Designing a minibinder for a bacterial nucleotide triphosphatase

The target is a probable inosine/xanthosine triphosphatase from bacteria. Its site combines hydrophobic helix and strand surfaces with loops rich in polar and charged residues.

Target sequence: MEVVVASQRKVWVVVASQNPVKQEAVRRAFRRAFPQAVLRVEGVAVPSGVSAQPVGDAETRRGARQRAERARQAVPQADFWVGLEGGVAWQGEDLFSFAWVAVLRNDGVWGEARTAAFALPPRVVAFLREGLELGEADDRVFGEHNSKQKMGAVGLLTDGLIDRTTLYEHALVLALIPYGARWQQAQ

Starting minibinder, 68 residues in three helices: SEFEELFEDYLDDLDIGGEGEAYERARAAVATAVRLLEAAANGDDTSKVSVPEYLTEDDLLKAIASAI

Modelled complex:
Amino acid sequence: MEVVVASQRKVWVVVASQNPVKQEAVRRAFRRAFPQAVLRVEGVAVPSGVSAQPVGDAETRRGARQRAERARQAVPQADFWVGLEGGVAWQGEDLFSFAWVAVLRNDGVWGEARTAAFALPPRVVAFLREGLELGEADDRVFGEHNSKQKMGAVGLLTDGLIDRTTLYEHALVLALIPYGARWQQAQ
Amino acid sequence: SEFEELFEDYLDDLDIGGEGEAYERARAAVATAVRLLEAAANGDDTSKVSVPEYLTEDDLLKAIASAI
């Protein structure tokens, strides 16, 4: 009796960032969504001059898509291209932090999602509106800080309950919805 | 230093590499944003966070967005 070994699909994913946190989040999300795939996840630097200030939800989403498109231009042979863009948006007097993630498959199908958004502390907002004038006399290099702050604002403000990697990963899993069988069935 | 290593990941997100005025401006913005977030999280007085005069609200918004 001949033993049949199932073929595993090789999947090459290019992330529009050299940032290891973003690459790891992409790796985790694709591993979960395509558990039978042999993944190759690589980062690339995107050309300068494509980033916009990502203030506003629509602007941040557009930035994420542009990063994915630039990654496709840099490595056109990949199976997927991924852009991640952090952003902030005003809702009244509150400032919210979030990120958009954009996945482009080599057939042109987009998958997109936004992270959960969270309000920044009022004192951070007050600093943005008033505190810039307070630093005029101190243009010195800031002092040493020995803490490794891999958690970002989300990790710092949640005391480690959610970090940047897991925040991105959750959004990326949602962005992969269009590539799943259930989505195809629902069309 | 560890300070510089901490910020390299955030600076990559701002699409600013190498040396020069743009790099130093971005580095100052990220350092200010991180100190601001830490002060707020610790209950410290955020009005005492030092900021270079040349930084704008837009610089800090970009840095905070990057430091999610």
């Amino acid at each position: 009796m001949e033993v049949v070994v199932a073929s595993q699909r090789k999947v090459w994913v290019v992330v529009a960032s050299q940032n290891p946190v973003k690459q790891e989040a992409v790796r985790r999300a694709f591993r979960r969504a395509f558990p039978q795939a042999v993944l190759r996840v690589e980062g690339v630097a995107v050309p300068s001059g494509v980033s916009a200030q990502p203030v506003g939800d629509a602007e941040t989403r557009r930035g994420a898509r542009q990063r994915a498109e630039r990654a496709r231009q840099a490595v056109p042979q990949a199976d997927f291209w991924v852009g991640l863009e952090g952003g902030v948006a005003w809702q009244g007097e509150d400032l919210f932090s979030f990120a958009w993630v954009a996945v482009l498959r080599n057939d042109g199908v987009w998958g997109e999602a936004r992270t959960a958004a969270f309000a920044l502390p009022p004192r951070v907002v007050a600093f943005l509106r008033e505190g810039l004038e307070l630093g005029e006399a101190d243009d010195r290099v800031f002092g040493e800080h020995n803490s490794k702050q891999k958690m970002g604002a989300v990790g710092l403000l949640t005391d480690g309950l959610i970090d940047r990697t897991t925040l991105y990963e959750h959004a990326l899993v949602l962005a992969l919805i269009p590539y799943g069988a259930r989505w195809q069935q629902a069309q | 230093s560890e300070f510089e290593e901490l910020f390299e990941d955030y600076l990559d997100d701002l699409d600013i590499g190498g040396e020069g005025e743009a790099y130093e401006r971005a580095r100052a913005a990220v350092a200010t944003a991180v100190r601001l977030l830490e002060a707020a999280a610790n209950g410290d007085d955020t009005s005492k966070v030092s900021v270079p005069e040349y930084l704008t609200e837009d610089d800090l918004l970009k840095a905070i967005a990057s430091a999610i």

All structures and outcomes come from a computational model of the interface, and none is measured in a lab. Each variant is built on and compared with the template, the best design so far, and replaces it only by ranking higher.

Q: What do R35M and L36F, both in binder helix 2, do?

A: Predicted binding is much weaker. Binder R35 rests against target F142, whereas methionine finds no steady partner. Binder L36 touches target V124 and F127, but phenylalanine keeps only F127, and the binder shifts. Either substitution could be responsible.

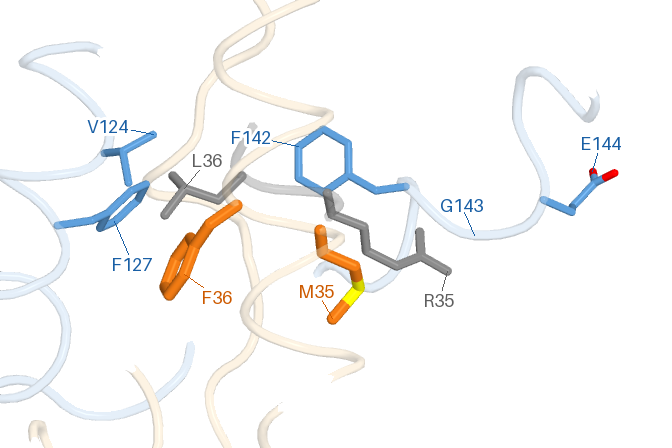
R35M and L36F near target V124, F127 and F142, with old side chains gray, new ones orange and target residues blue. In every panel, a dashed line is a polar contact in that particular model; some don't hold up in repeat predictions, and the text doesn't count them.

Q: How does Y10W in helix 1 fare with the loop substitution P52S?

A: The variant ranks lower. Neither side chain at binder position 10 steadily touches the target. Serine loses the proline's contact with target F142, which may account for the drop.

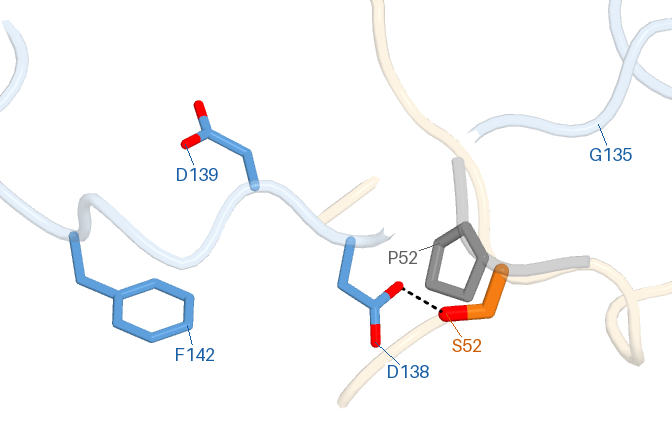
P52S beside target D138, D139 and F142.

Q: What follows from L36I and, in the loop after helix 2, S50V?

A: Computed binding goes down. Isoleucine still meets target V124 and F127. Valine lies against target A137 and D138, but gives up serine's hydrogen bond to D138 and its contact with F142, both plausible costs.

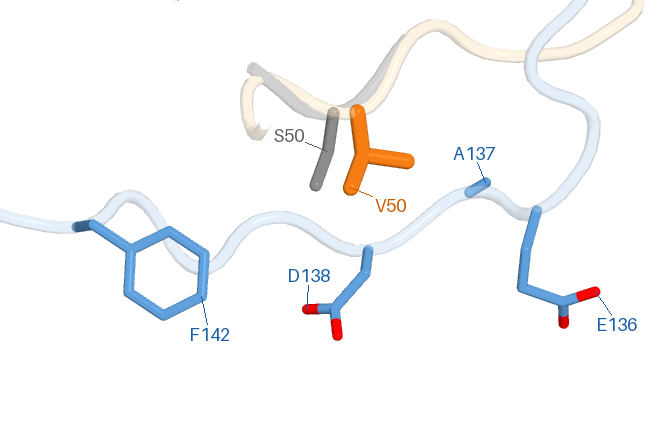
S50V near target A137, D138 and F142.

Q: What about L36P with the loop substitution L55I?

A: The pair is predicted to be strongly deleterious. The model cannot place the binder reliably, so the new contacts are unknown. Binder L55 only grazes target L132 in the template, so the likelier cause is proline distorting helix 2 where it meets target V124 and F127.

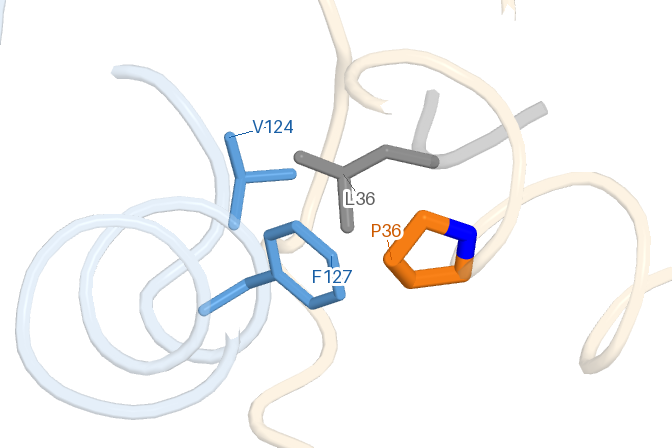
L36P overlaid on the template's pose, beside target V124 and F127.

Q: How do L36W and the loop substitution E53H compare with the template?

A: They rank far lower. Histidine touches target G135 and removes a negative charge near target D139, which ought to help. Tryptophan keeps target F127 but trades V124 for L128, and other contacts are lost, suggesting that it is too bulky here.

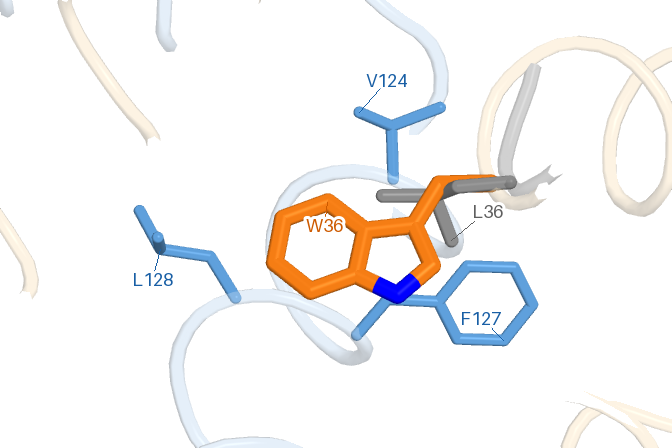
L36W with target V124, F127 and L128.

Q: What happens with L6F in helix 1 and L37F in helix 2?

A: Predicted binding is greatly reduced, and no dependable placement emerges. In the template, binder L6 has no steady target partner, while L37 sits against target A153, where an aromatic ring may not fit.

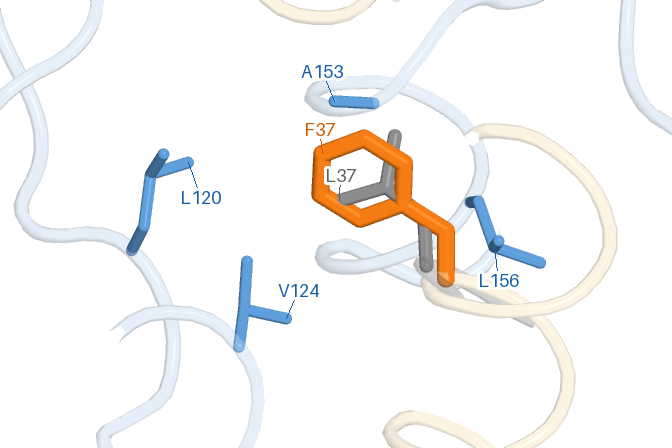
L37F near target L120, V124, A153 and L156.

Q: What is the effect of T32V and V34L in helix 2?

A: Predicted binding is improved, and this variant becomes the template. Valine keeps threonine's contact with target F127, with a methyl replacing the hydroxyl, which may suit the ring better. Leucine reaches target Q149, where the shorter valine had no steady contact. Binder F3 and R27 also gain contact with target F142. Neither substitution can be credited alone.

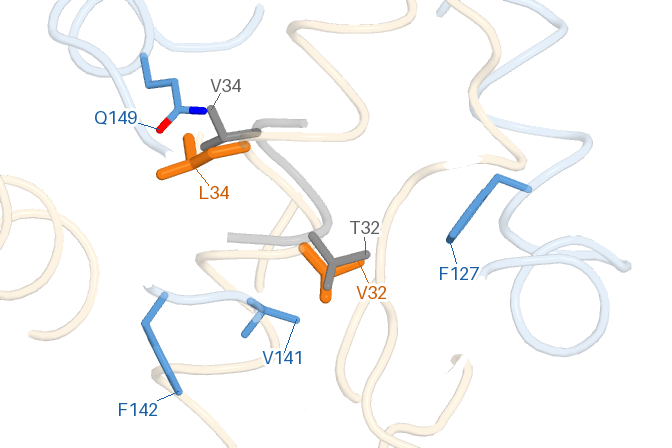
T32V and V34L with target F127, F142 and Q149.

Q: Where do E5A and D13Q, in helix 1, leave the design?

A: Predicted binding is essentially unchanged, so the template stays. Alanine loses only a glancing contact with target K150. Glutamine gives up aspartate's salt bridges to target K22 and R164, but touches E85 and hydrogen bonds to the G86 backbone, perhaps in compensation.

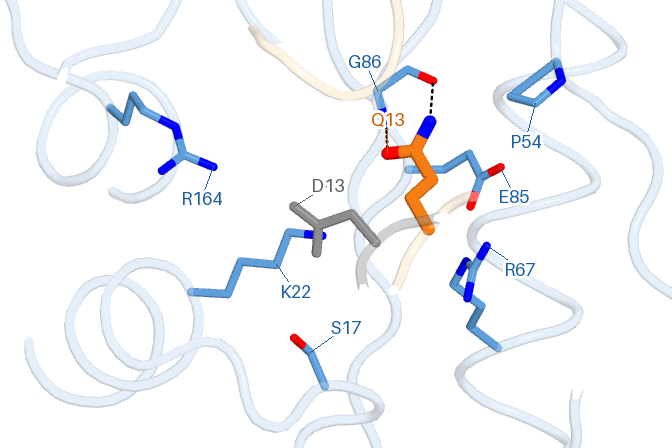
D13Q among target K22, E85, G86 and R164.

Q: What do D12E in helix 1 and E38R in helix 2 do?

A: Computed binding goes up, and both substitutions join the template. Binder E12 keeps aspartate's hydrogen bonds to target S17 and the Q18 backbone. Position 38 exchanges hydrogen bonds to target N146 and Q149 for a salt bridge with E144 and contact with L156. The binder shifts, and its D9 gains a salt bridge to target K22. Better charge pairing may explain the gain.

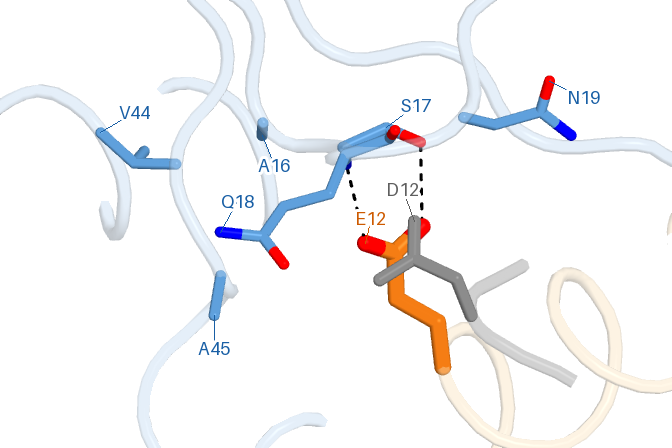
D12E beside target S17, Q18 and N19.

Q: How does the loop substitution Y54Q fare with A67W in helix 3?

A: The variant ranks far lower. Binder position 54 has no steady target contact either way. Tryptophan keeps alanine's backbone hydrogen bond to target A153 and also leans on that residue. These contacts do not explain so large a drop.

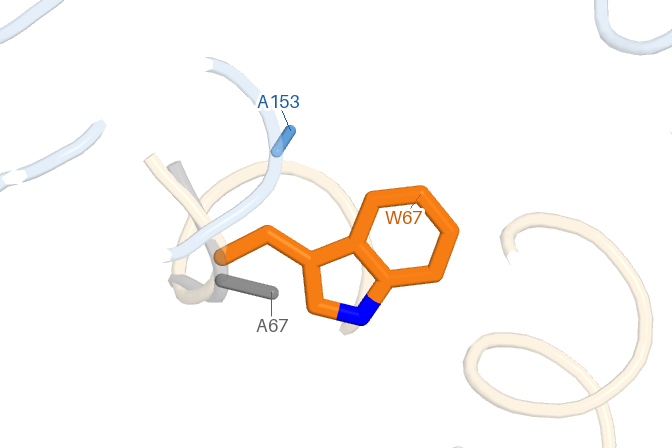
A67W next to target A153.

Q: What comes of L60F and A67S, both in helix 3?

A: Predicted binding is weaker. Serine preserves the backbone bond to target A153. Phenylalanine keeps target L128 but swaps L132 for V124, while binder I64 and A65 lose target L128 and V88, respectively. The ring may unsettle the helix's fit.

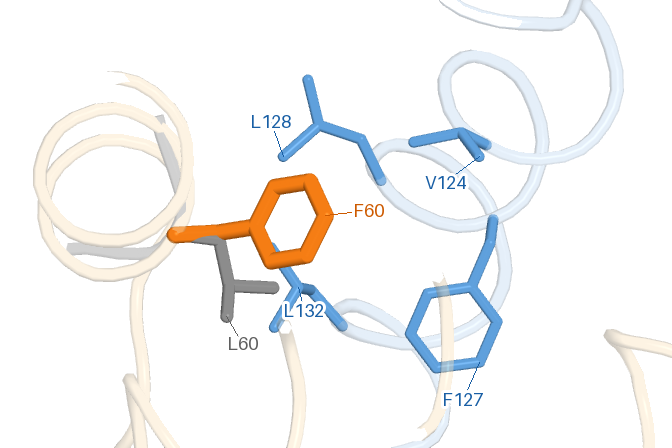
L60F among target V124, L128 and L132.

Q: What if D13F is paired with R38I?

A: The combination is predicted to be deleterious. Phenylalanine touches target P54 and E85, and isoleucine keeps target L156, but the salt bridges to target K22 and E144 vanish. Nonpolar contact apparently does not make up for them.

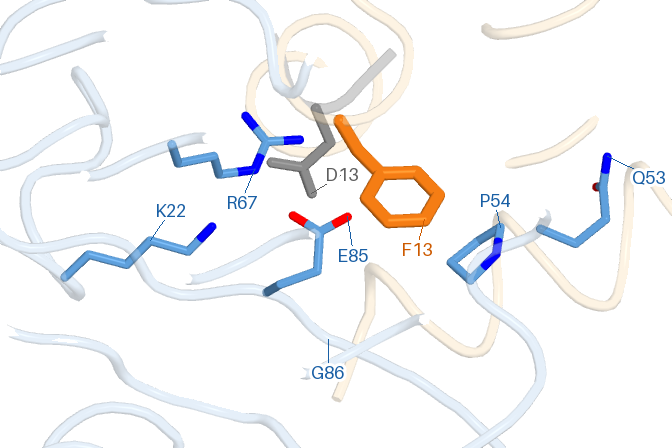
D13F near target K22, P54 and E85.

Q: How does the design respond to R35A and A67P?

A: Computed binding goes down sharply, and the binder's position becomes uncertain. Alanine cannot make arginine's hydrogen bond to the target D138 backbone. Proline lacks an amide hydrogen and restricts the chain, so it may disrupt the backbone pairing with target A153.

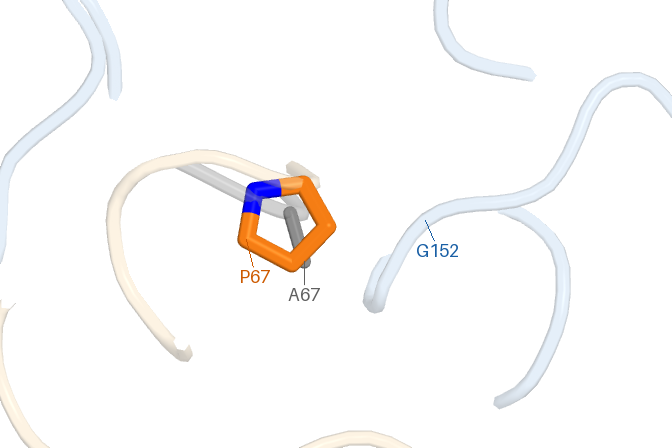
A67P beside target G152.

Q: What about R38M with A65E in helix 3?

A: Predicted binding is much weaker. Methionine touches target F142 and L156 but loses the E144 salt bridge. Binder A65 sits against target G87 and V88; glutamate extends to P54 and G86 too, probably burying a charge without a partner.

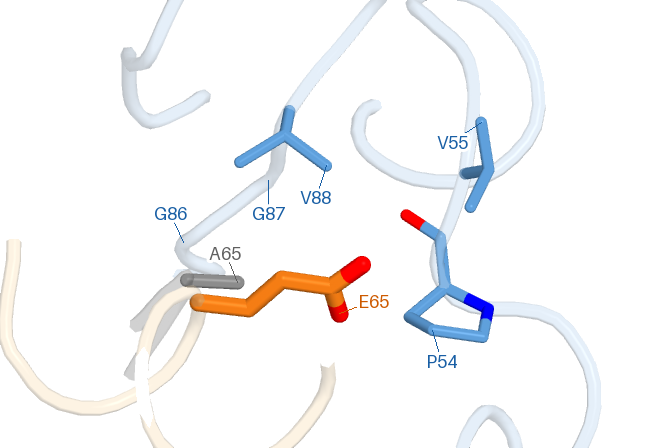
A65E with target P54, G86, G87 and V88.

Q: What results from A40Y in helix 2 and A67V?

A: This variant ranks lower. Tyrosine adds target R123, V124 and L157 to alanine's contact with P121, and valine keeps the backbone bond to target A153. However, binder D9 loses its bonds to target N19 and K22, which may outweigh the added contact.

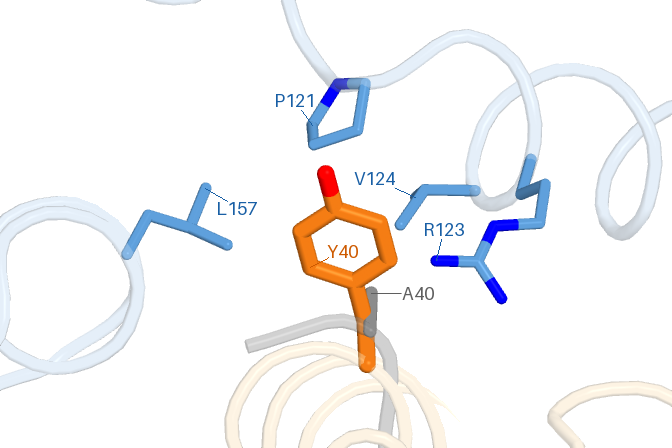
A40Y among target P121, R123, V124 and L157.

Q: How do F3L and E12D in helix 1 fare?

A: Predicted binding is greatly reduced. Binder F3 only brushes target E144, whereas leucine meets F142. The shorter aspartate holds target S17 but loses the Q18 backbone, and binder D9 loses its bonds to target N19 and K22. Aspartate reached Q18 in an earlier template, so its effect may depend on how helix 1 sits.

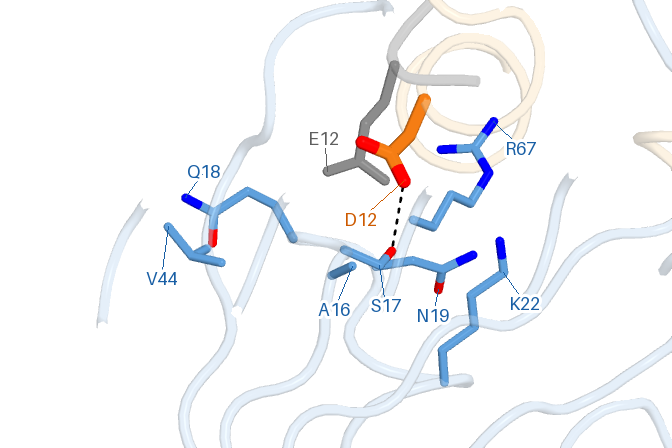
E12D near target S17, Q18, N19 and K22.

The best design overall carries D12E, T32V, V34L and E38R, and ranks higher than the start, with a confidently predicted interface.

Final sequence: SEFEELFEDYLEDLDIGGEGEAYERARAAVAVALRLLRAAANGDDTSKVSVPEYLTEDDLLKAIASAI

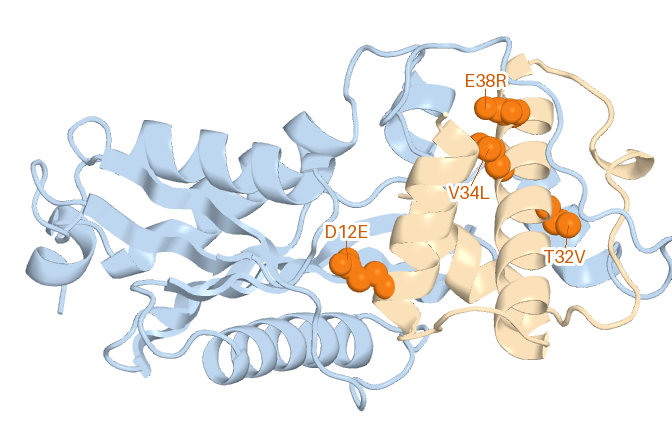
The final complex, with the target pale blue, the binder pale orange and side chains that differ from the start as orange spheres.

Against this target, the predictions favor modestly sized hydrophobic side chains: binder V32 and L36 on target F127, L37 on target A153, L60 on target L128, and a small A65 on target V88. Binder A67 and I68 pair their backbones with target A153, while I68 nestles among target F98, F118, L167 and Y168.

Around this core, they favor acidic binder D9, E12 and D13 facing target S17, Q18, N19 and K22, although a variant with glutamine at 13 is tolerated. They also favor arginines at binder 35 and 38, facing the target D138 backbone and E144.

Because substitutions come in pairs, single-position preferences remain inferences. With that caution, the predictions favor keeping binder L36 and A67, and avoiding helical prolines, aromatic rings at 36, 37, 40, 60 and 67, an acid at 65, and nonpolar replacements for either arginine.